# A nanobody against the transcriptional regulator BolA

The nanobody covered a surface of BolA from Hyphomicrobiales formed by a helix, an exposed strand edge and the loop joining them. The helix presented charged and aromatic side chains, while the strand offered backbone hydrogen bonds and small hydrophobic patches.

Target: MAMSAHEIETLICESIPNTTVIIRDLAGDGEHYAAEVISESFRGKSRIQQHKMVYDALKGNMGNVLHALALQTSIPK

Starting nanobody: QVQLVESGGGVVQPGRSLRLSCAASGSTFVIFGVGWYRQAPGKQRELVASIDVIDDTINYADSVKGRFTISRDNSKNTMYLQMNSLKPEDTAVYYCYAVALSPISSGIYMMRKYWGQGTQVTVSS

Folding the sequences together gives this model.
Amino acid sequence: MAMSAHEIETLICESIPNTTVIIRDLAGDGEHYAAEVISESFRGKSRIQQHKMVYDALKGNMGNVLHALALQTSIPK
Amino acid sequence: QVQLVESGGGVVQPGRSLRLSCAASGSTFVIFGVGWYRQAPGKQRELVASIDVIDDTINYADSVKGRFTISRDNSKNTMYLQMNSLKPEDTAVYYCYAVALSPISSGIYMMRKYWGQGTQVTVSS
Repeated sequence: MAMSAHEIETLICESIPNTTVIIRDLAGDGEHYAAEVISESFRGKSRIQQHKMVYDALKGNMGNVLHALALQTSIPK
Repeated sequence: QVQLVESGGGVVQPGRSLRLSCAASGSTFVIFGVGWYRQAPGKQRELVASIDVIDDTINYADSVKGRFTISRDNSKNTMYLQMNSLKPEDTAVYYCYAVALSPISSGIYMMRKYWGQGTQVTVSS
């Protein structure tokens, strides 16, 4: 079962407030994505913590349907 | 790369116990989550147990709650699945997994799931 980019964006935005997600399907297979996630909620957190917040937002789909996510996190300007 | 090495599978009688081990090795990675899936013949692979490595939250499939215990030893980079009161329906290939973060370029990281090769658990008389 594949996930759409929209489903992934929705999960992230529902879990992490004030978040912008820029996402593309790398292989067109719904399993390999690249995302930039921008949120004020990342302020004061380490890079690893920021990526963990995204992992948690995916609600276990990283590891079931979603096989790989190339991820960049940042704080809004 | 993350490499996962499983051990502890075998053939046991119903009601007995087994302990599976999964050792993680490799360079330059951060692990977010670890756990076990299993796949019985003709069925989809299903989650058995997981640990969130950052906050130590543990989840179990309903079918194994109260019988299976997942744990890890950070000093050995190893996780375990203690399987008690085994039933014939627990027969499956058990796969450990890890979700890890690896750098791929400046400011960009790959979050990927890695799998072990699987270990057979057979519960039968």

All structures were computed, and each change in binding reflects a model's assessment of the predicted interface rather than a measurement. Numbering is sequential along each chain and follows no antibody scheme.

Initially, binder CDR1 and CDR2 lay against the target helix, and CDR3 paired with the strand at target L69 and L71. Each variant was made from, and compared with, the template, meaning the best design so far. Its mutations were discarded unless it became the new template.

## 1. V99R

V99R was expected to reduce affinity sharply. This CDR3 valine had rested against target Y55 and M62, and the variant yielded no reliable complex. A long, charged side chain probably suited that hydrophobic patch poorly.

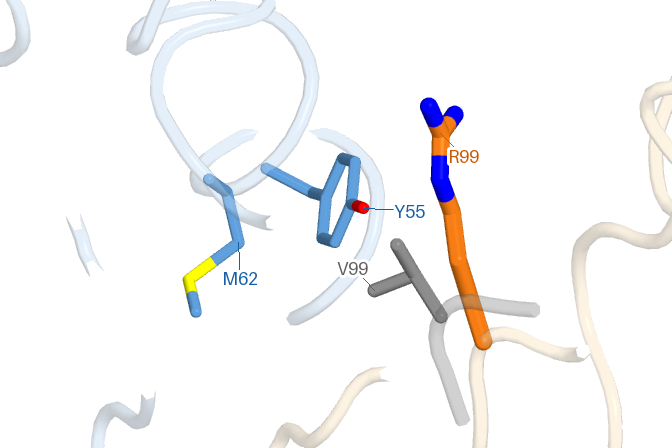
V99R beside target Y55 and M62, with the old side chain gray, the new one orange and target residues blue. Here and below, any dashes link polar atoms that lie close in one sampled model; the description keeps to bonds found in a majority of the models.

## 2. F32R, Y109A, M111Y

A large loss of affinity was predicted for F32R, Y109A and M111Y together. Binder F32 had covered target H51, K52 and Y55, while Y109 and M111 had combined side-chain packing with backbone bonds to the strand. No dependable pose emerged, and the loss could not be assigned to any one mutation.

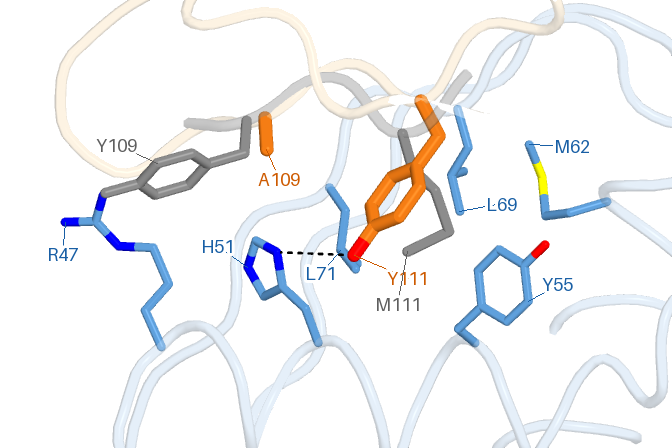
M111Y and Y109A with target R47, H51, Y55, M62, L69 and L71.

## 3. V99W

V99W was expected to reduce affinity. Tryptophan kept the position hydrophobic, yet the model could not place the variant with confidence. Together with the arginine result, this suggested limited room beside target Y55 and M62.

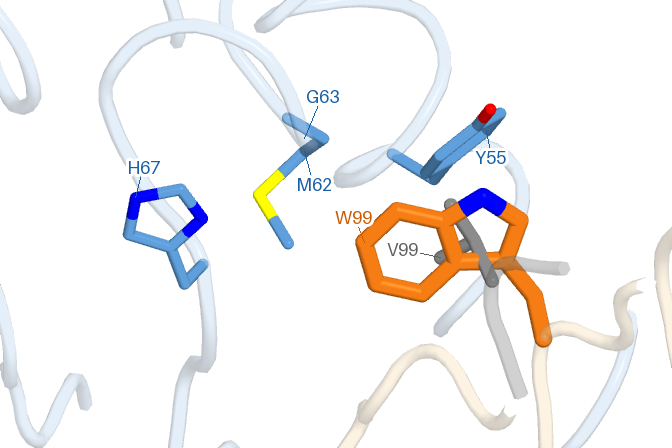
V99W with target Y55, M62, G63 and H67.

## 4. G107R

G107R left expected affinity essentially unchanged. The CDR3 glycine had only grazed target L71 and Q72, whereas arginine lay against Q72. Binder R112 gained a hydrogen bond to target H67 and binder K113 lost one to the backbone of target G63, so the changes may have offset each other.

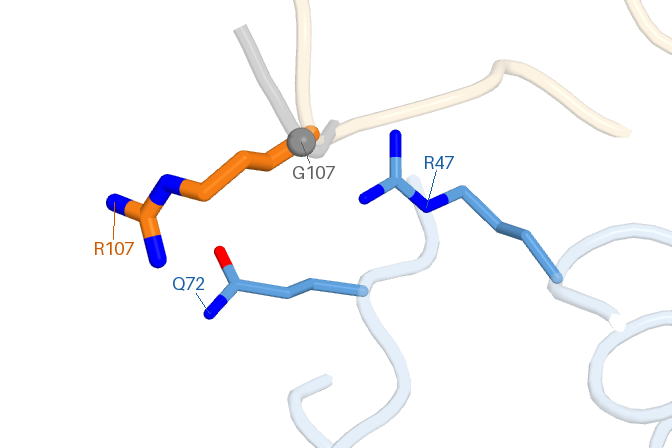
G107R with target R47 and Q72.

## 5. F32L, M110R, R112Y

The combination of F32L, M110R and R112Y was expected to reduce affinity. Leucine still met target K52 and Y55 but no longer H51. Binder M110 had lain along target A68, L69 and A70, a stretch that arginine hardly reached. The new tyrosine packed against target A68, apparently without compensating for the lost hydrophobic contact.

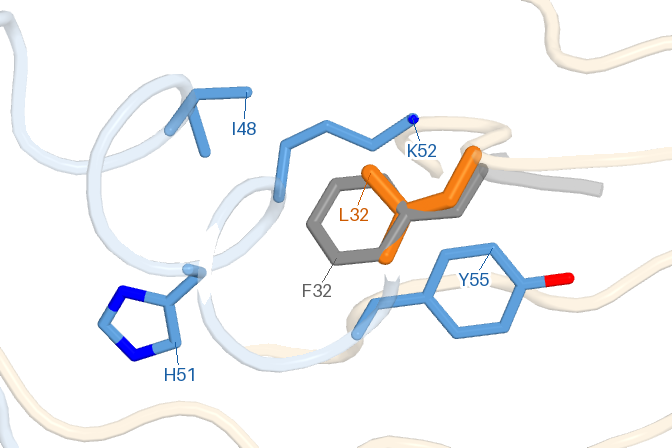
F32L with target I48, H51, K52 and Y55.

## 6. D52N, L101R, I108Y

Little change in affinity was expected from D52N, L101R and I108Y. In CDR2, asparagine gave up the salt bridge to target K52 but also removed a negative charge near target D56. In CDR3, arginine added a hydrogen bond to target H51 and contact with I48, while tyrosine preserved packing on target Q72. Binder I54 and M111 also gained packing, and gains and losses plausibly balanced.

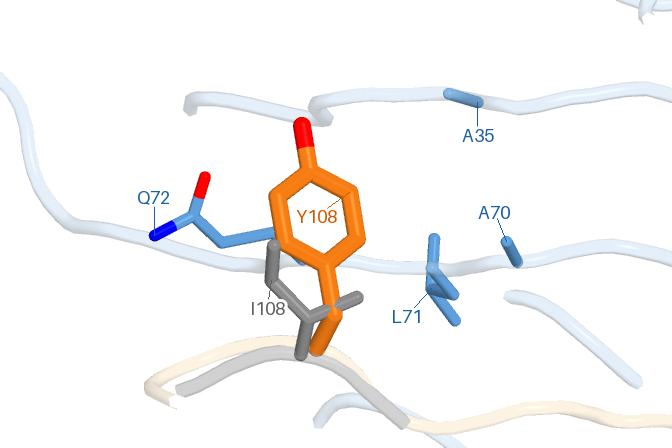
I108Y with target A35, A70, L71 and Q72.

## 7. D52N, I54K

Pairing D52N with I54K was expected to reduce affinity greatly. Both original residues had engaged target K52, one by charge and one by packing, and the variant's pose was uncertain. Placing a lysine near that lysine while removing the aspartate may have turned attraction into repulsion.

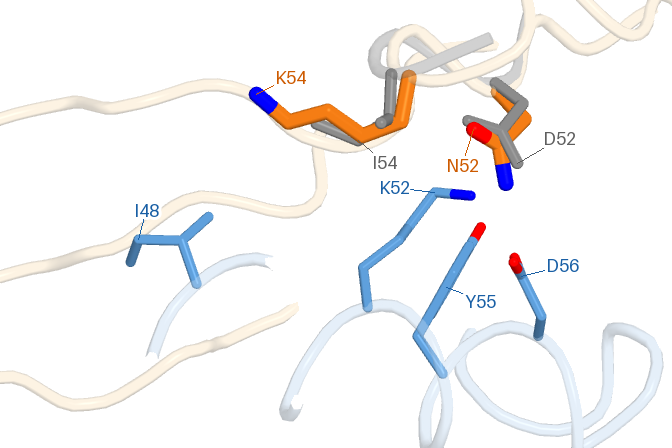
D52N and I54K, laid onto the earlier design's pose, with target I48, K52, Y55 and D56.

## 8. D52L

On its own, D52L brought a steep fall in predicted affinity. No trustworthy complex was obtained. Leucine could neither keep the salt bridge to target K52 nor form hydrogen bonds as asparagine can, which suggested that this charged site favored a polar partner.

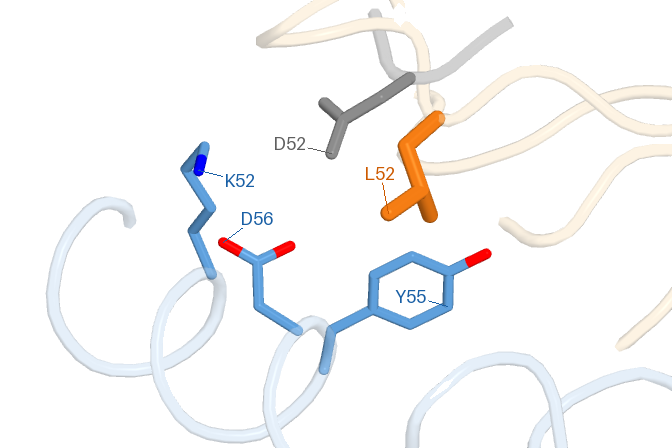
D52L with target K52, Y55 and D56.

## 9. F32N

F32N was expected to reduce affinity. The CDR1 ring had spanned target H51, K52 and Y55, a surface that a small amide would probably cover poorly, although the new pose was too uncertain to confirm this.

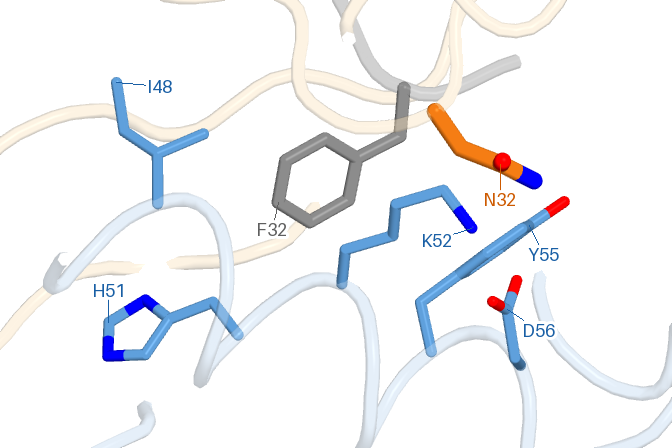
F32N with target I48, H51, K52, Y55 and D56.

## 10. F32T

With F32T, expected affinity dropped severely. Again the binder could not be positioned reliably. Every replacement of F32, alone or in combination, had fared worse, consistent with the target helix favoring a broad aromatic face here.

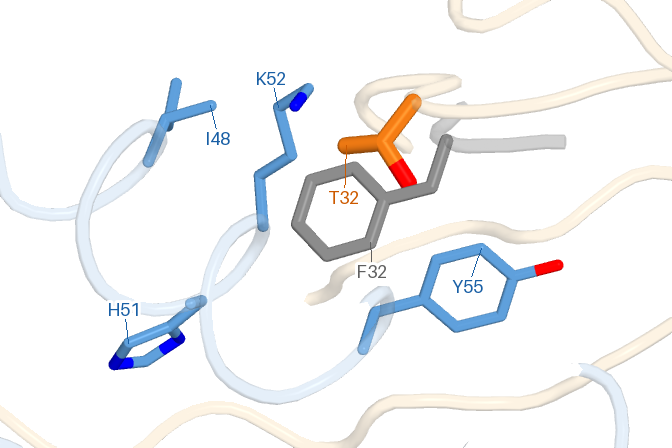
F32T with target I48, H51, K52 and Y55.

## 11. L101E

L101E was expected to enhance affinity. Leucine had simply packed against target H51. Glutamate kept that contact and added a hydrogen bond to H51 and a salt bridge to target R47, while binder D55 formed a salt bridge with target K52. Complementing the basic end of the helix was the likely benefit, and this variant became the template.

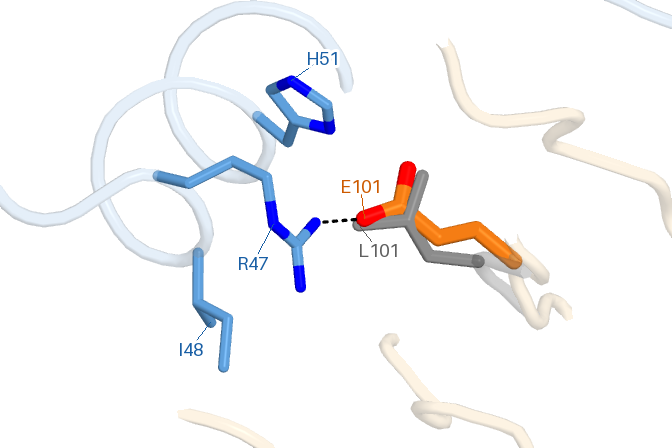
L101E with target R47, I48 and H51.

## 12. V30T, V53A, R112Y

An enhancement of affinity was predicted for V30T, V53A and R112Y. Threonine retained valine's contact with target I48, and binder position 53 made no lasting contact before or after. Tyrosine settled against target H67 and A68, which arginine had only brushed. This was the clearest structural gain, but R112Y was never tested alone and had also appeared in the less favorable variant 5. All three mutations entered the template.

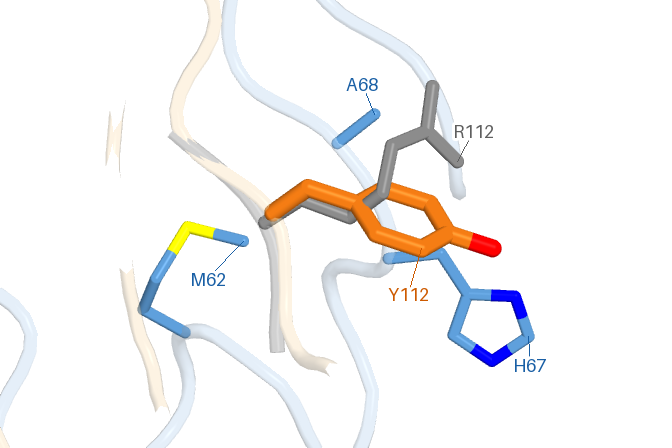
R112Y with target M62, H67 and A68.

## 13. G33I, V99I

Together, G33I and V99I were expected to enhance affinity. Isoleucine at CDR1 position 33 packed against target Y55, which glycine had scarcely reached, and I99 maintained valine's contact with the same ring. Closer hydrophobic enclosure of Y55 probably helped, though the contributions could not be separated. Both mutations were carried forward.

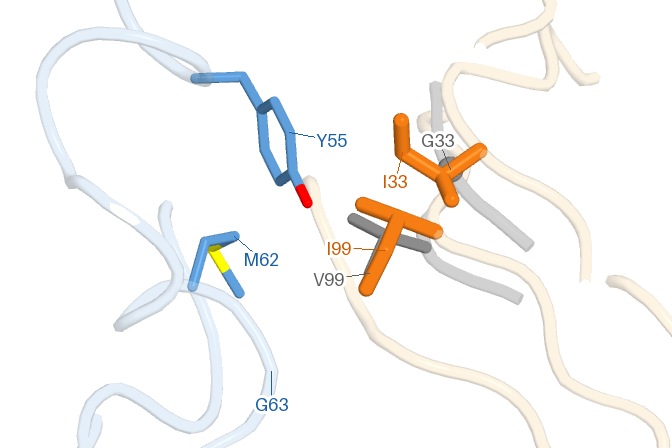
V99I and G33I with target Y55, M62 and G63.

## 14. D52W, G107L, Y109F

D52W, G107L and Y109F were expected to reduce affinity substantially. Tryptophan packed on target K52, Y55 and D56 at the cost of the salt bridge, and leucine reached target Q72. Phenylalanine kept tyrosine's packing and backbone bond but lost its hydrogen bond to target R47. Binder I33 and I99 both left target Y55, so the new packing seemingly displaced more valuable contacts.

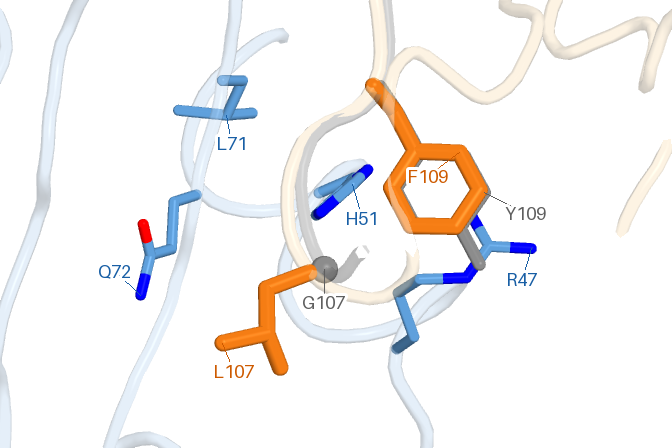
Y109F and G107L with target R47, H51, L71 and Q72.

## 15. E101K, G107S

Expected affinity fell steeply with E101K and G107S. Lysine reversed the charge that had paired with target R47, and no credible pose remained. Loss of that pairing was a plausible cause, but arginine at 101 had been tolerated in variant 6, and serine may also have constrained the loop.

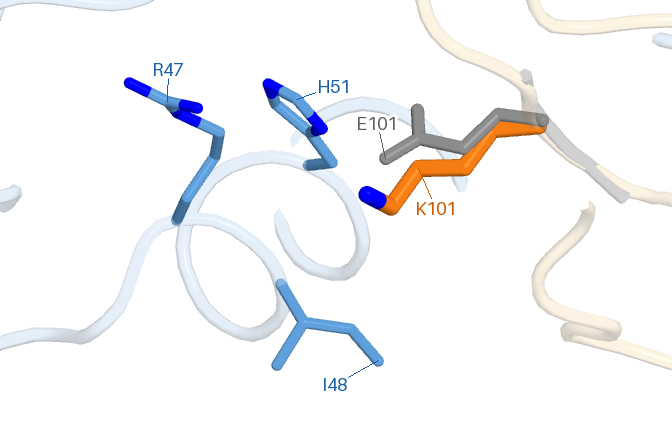
E101K with target R47, I48 and H51.

## 16. I104L, M111L

I104L and M111L were expected to leave affinity much as it was. Binder position 104 remained at the fringe of target A70. Leucine at 111 exchanged packing on target Y55 for L69, while keeping contact with M62 and the backbone bond to L69, apparently an even trade.

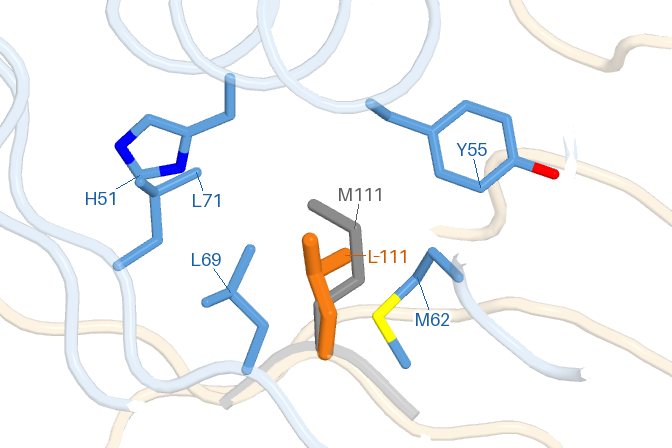
M111L with target H51, Y55, M62, L69 and L71.

## 17. G107R, Y112F, K113L

A major reduction in affinity was expected from G107R, Y112F and K113L. Binder Y112 had rested on target H67 and A68, and K113 had packed on target G63 and hydrogen-bonded to N64. The variant's placement was unreliable. Since G107R had been neutral in an earlier template, suspicion fell on the other two, particularly the loss of lysine's polar tip.

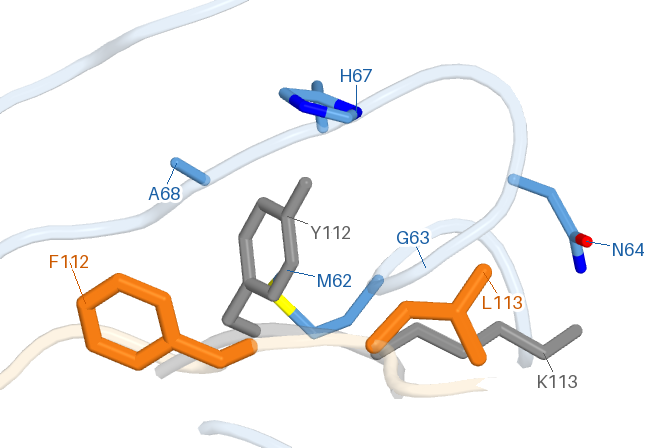
K113L and Y112F, laid onto the earlier design's pose, with target M62, G63, N64, H67 and A68.

## 18. I104W, K113Q

I104W with K113Q was expected to reduce affinity. Tryptophan gained packing on target A70, while glutamine stayed against target G63 but lost the hydrogen bond to N64. This again hinted that lysine's reach mattered, although a cost from the bulky tryptophan could not be excluded.

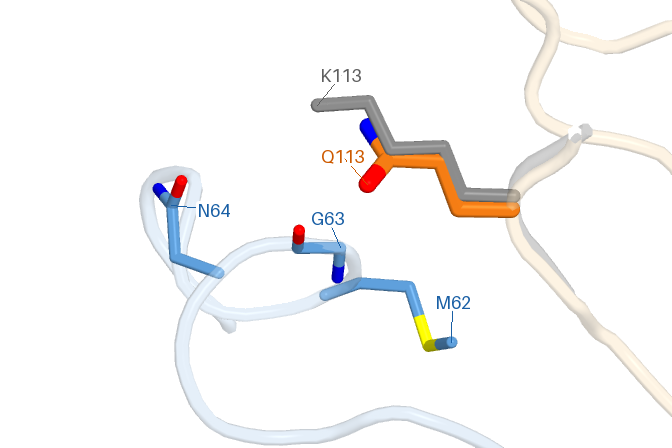
K113Q with target M62, G63 and N64.

## 19. I33Q, I99W, Y109L

For I33Q, I99W and Y109L, the expected reduction in affinity was large. Glutamine made no stable contact, and tryptophan left target Y55 for M62, G63 and H67. Leucine still touched target R47 but lost the hydrogen bond to it, the packing on H51 and the backbone bond to L71. Binder I108 also lost its packing on the strand, suggesting a broad disturbance of CDR3.

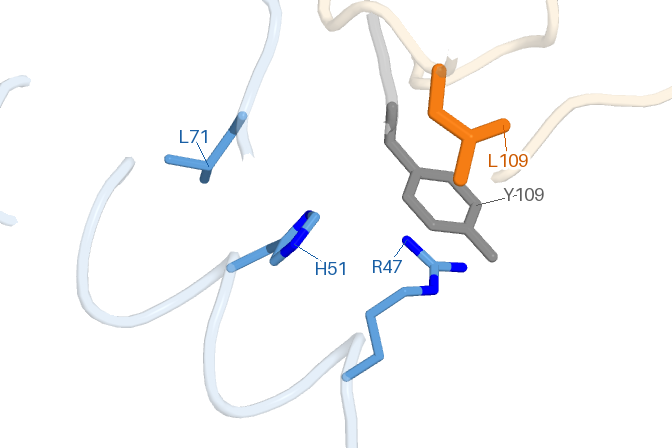
Y109L with target R47, H51 and L71.

## What the predictions favored

The best design was variant 13, carrying V30T, G33I, V53A, V99I, L101E and R112Y. Its interface was modelled with confidence, and it was expected to have much greater affinity than the starting nanobody.

Final nanobody: QVQLVESGGGVVQPGRSLRLSCAASGSTFTIFIVGWYRQAPGKQRELVASIDAIDDTINYADSVKGRFTISRDNSKNTMYLQMNSLKPEDTAVYYCYAIAESPISSGIYMMYKYWGQGTQVTVSS

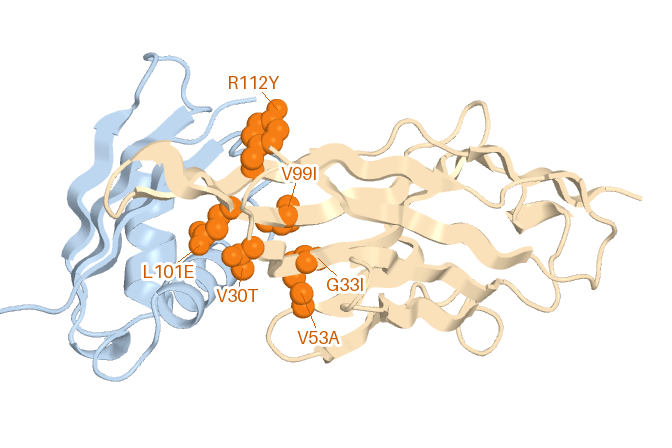
The final complex, with the target pale blue, the binder pale orange and side chains differing from the start as orange spheres.

Along the target helix, the predictions favored an aromatic ring at binder position 32 over H51 and K52, and branched aliphatic residues at 33 and 99 against Y55. Acidic residues at binder 52 and 101 complemented target K52 and R47, respectively.

Along the strand and loop, they favored backbone pairing through binder 109 and 111, with tyrosine at 109 to bond with target R47 and methionine or leucine at 111. The best design also placed binder M110 along the strand, Y112 against target H67 and A68, and K113 within reach of target N64.

The predictions argued against bulk or charge at binder 99, small polar residues at 32, hydrophobic residues at 52, and extra packing gained at the expense of salt bridges and hydrogen bonds.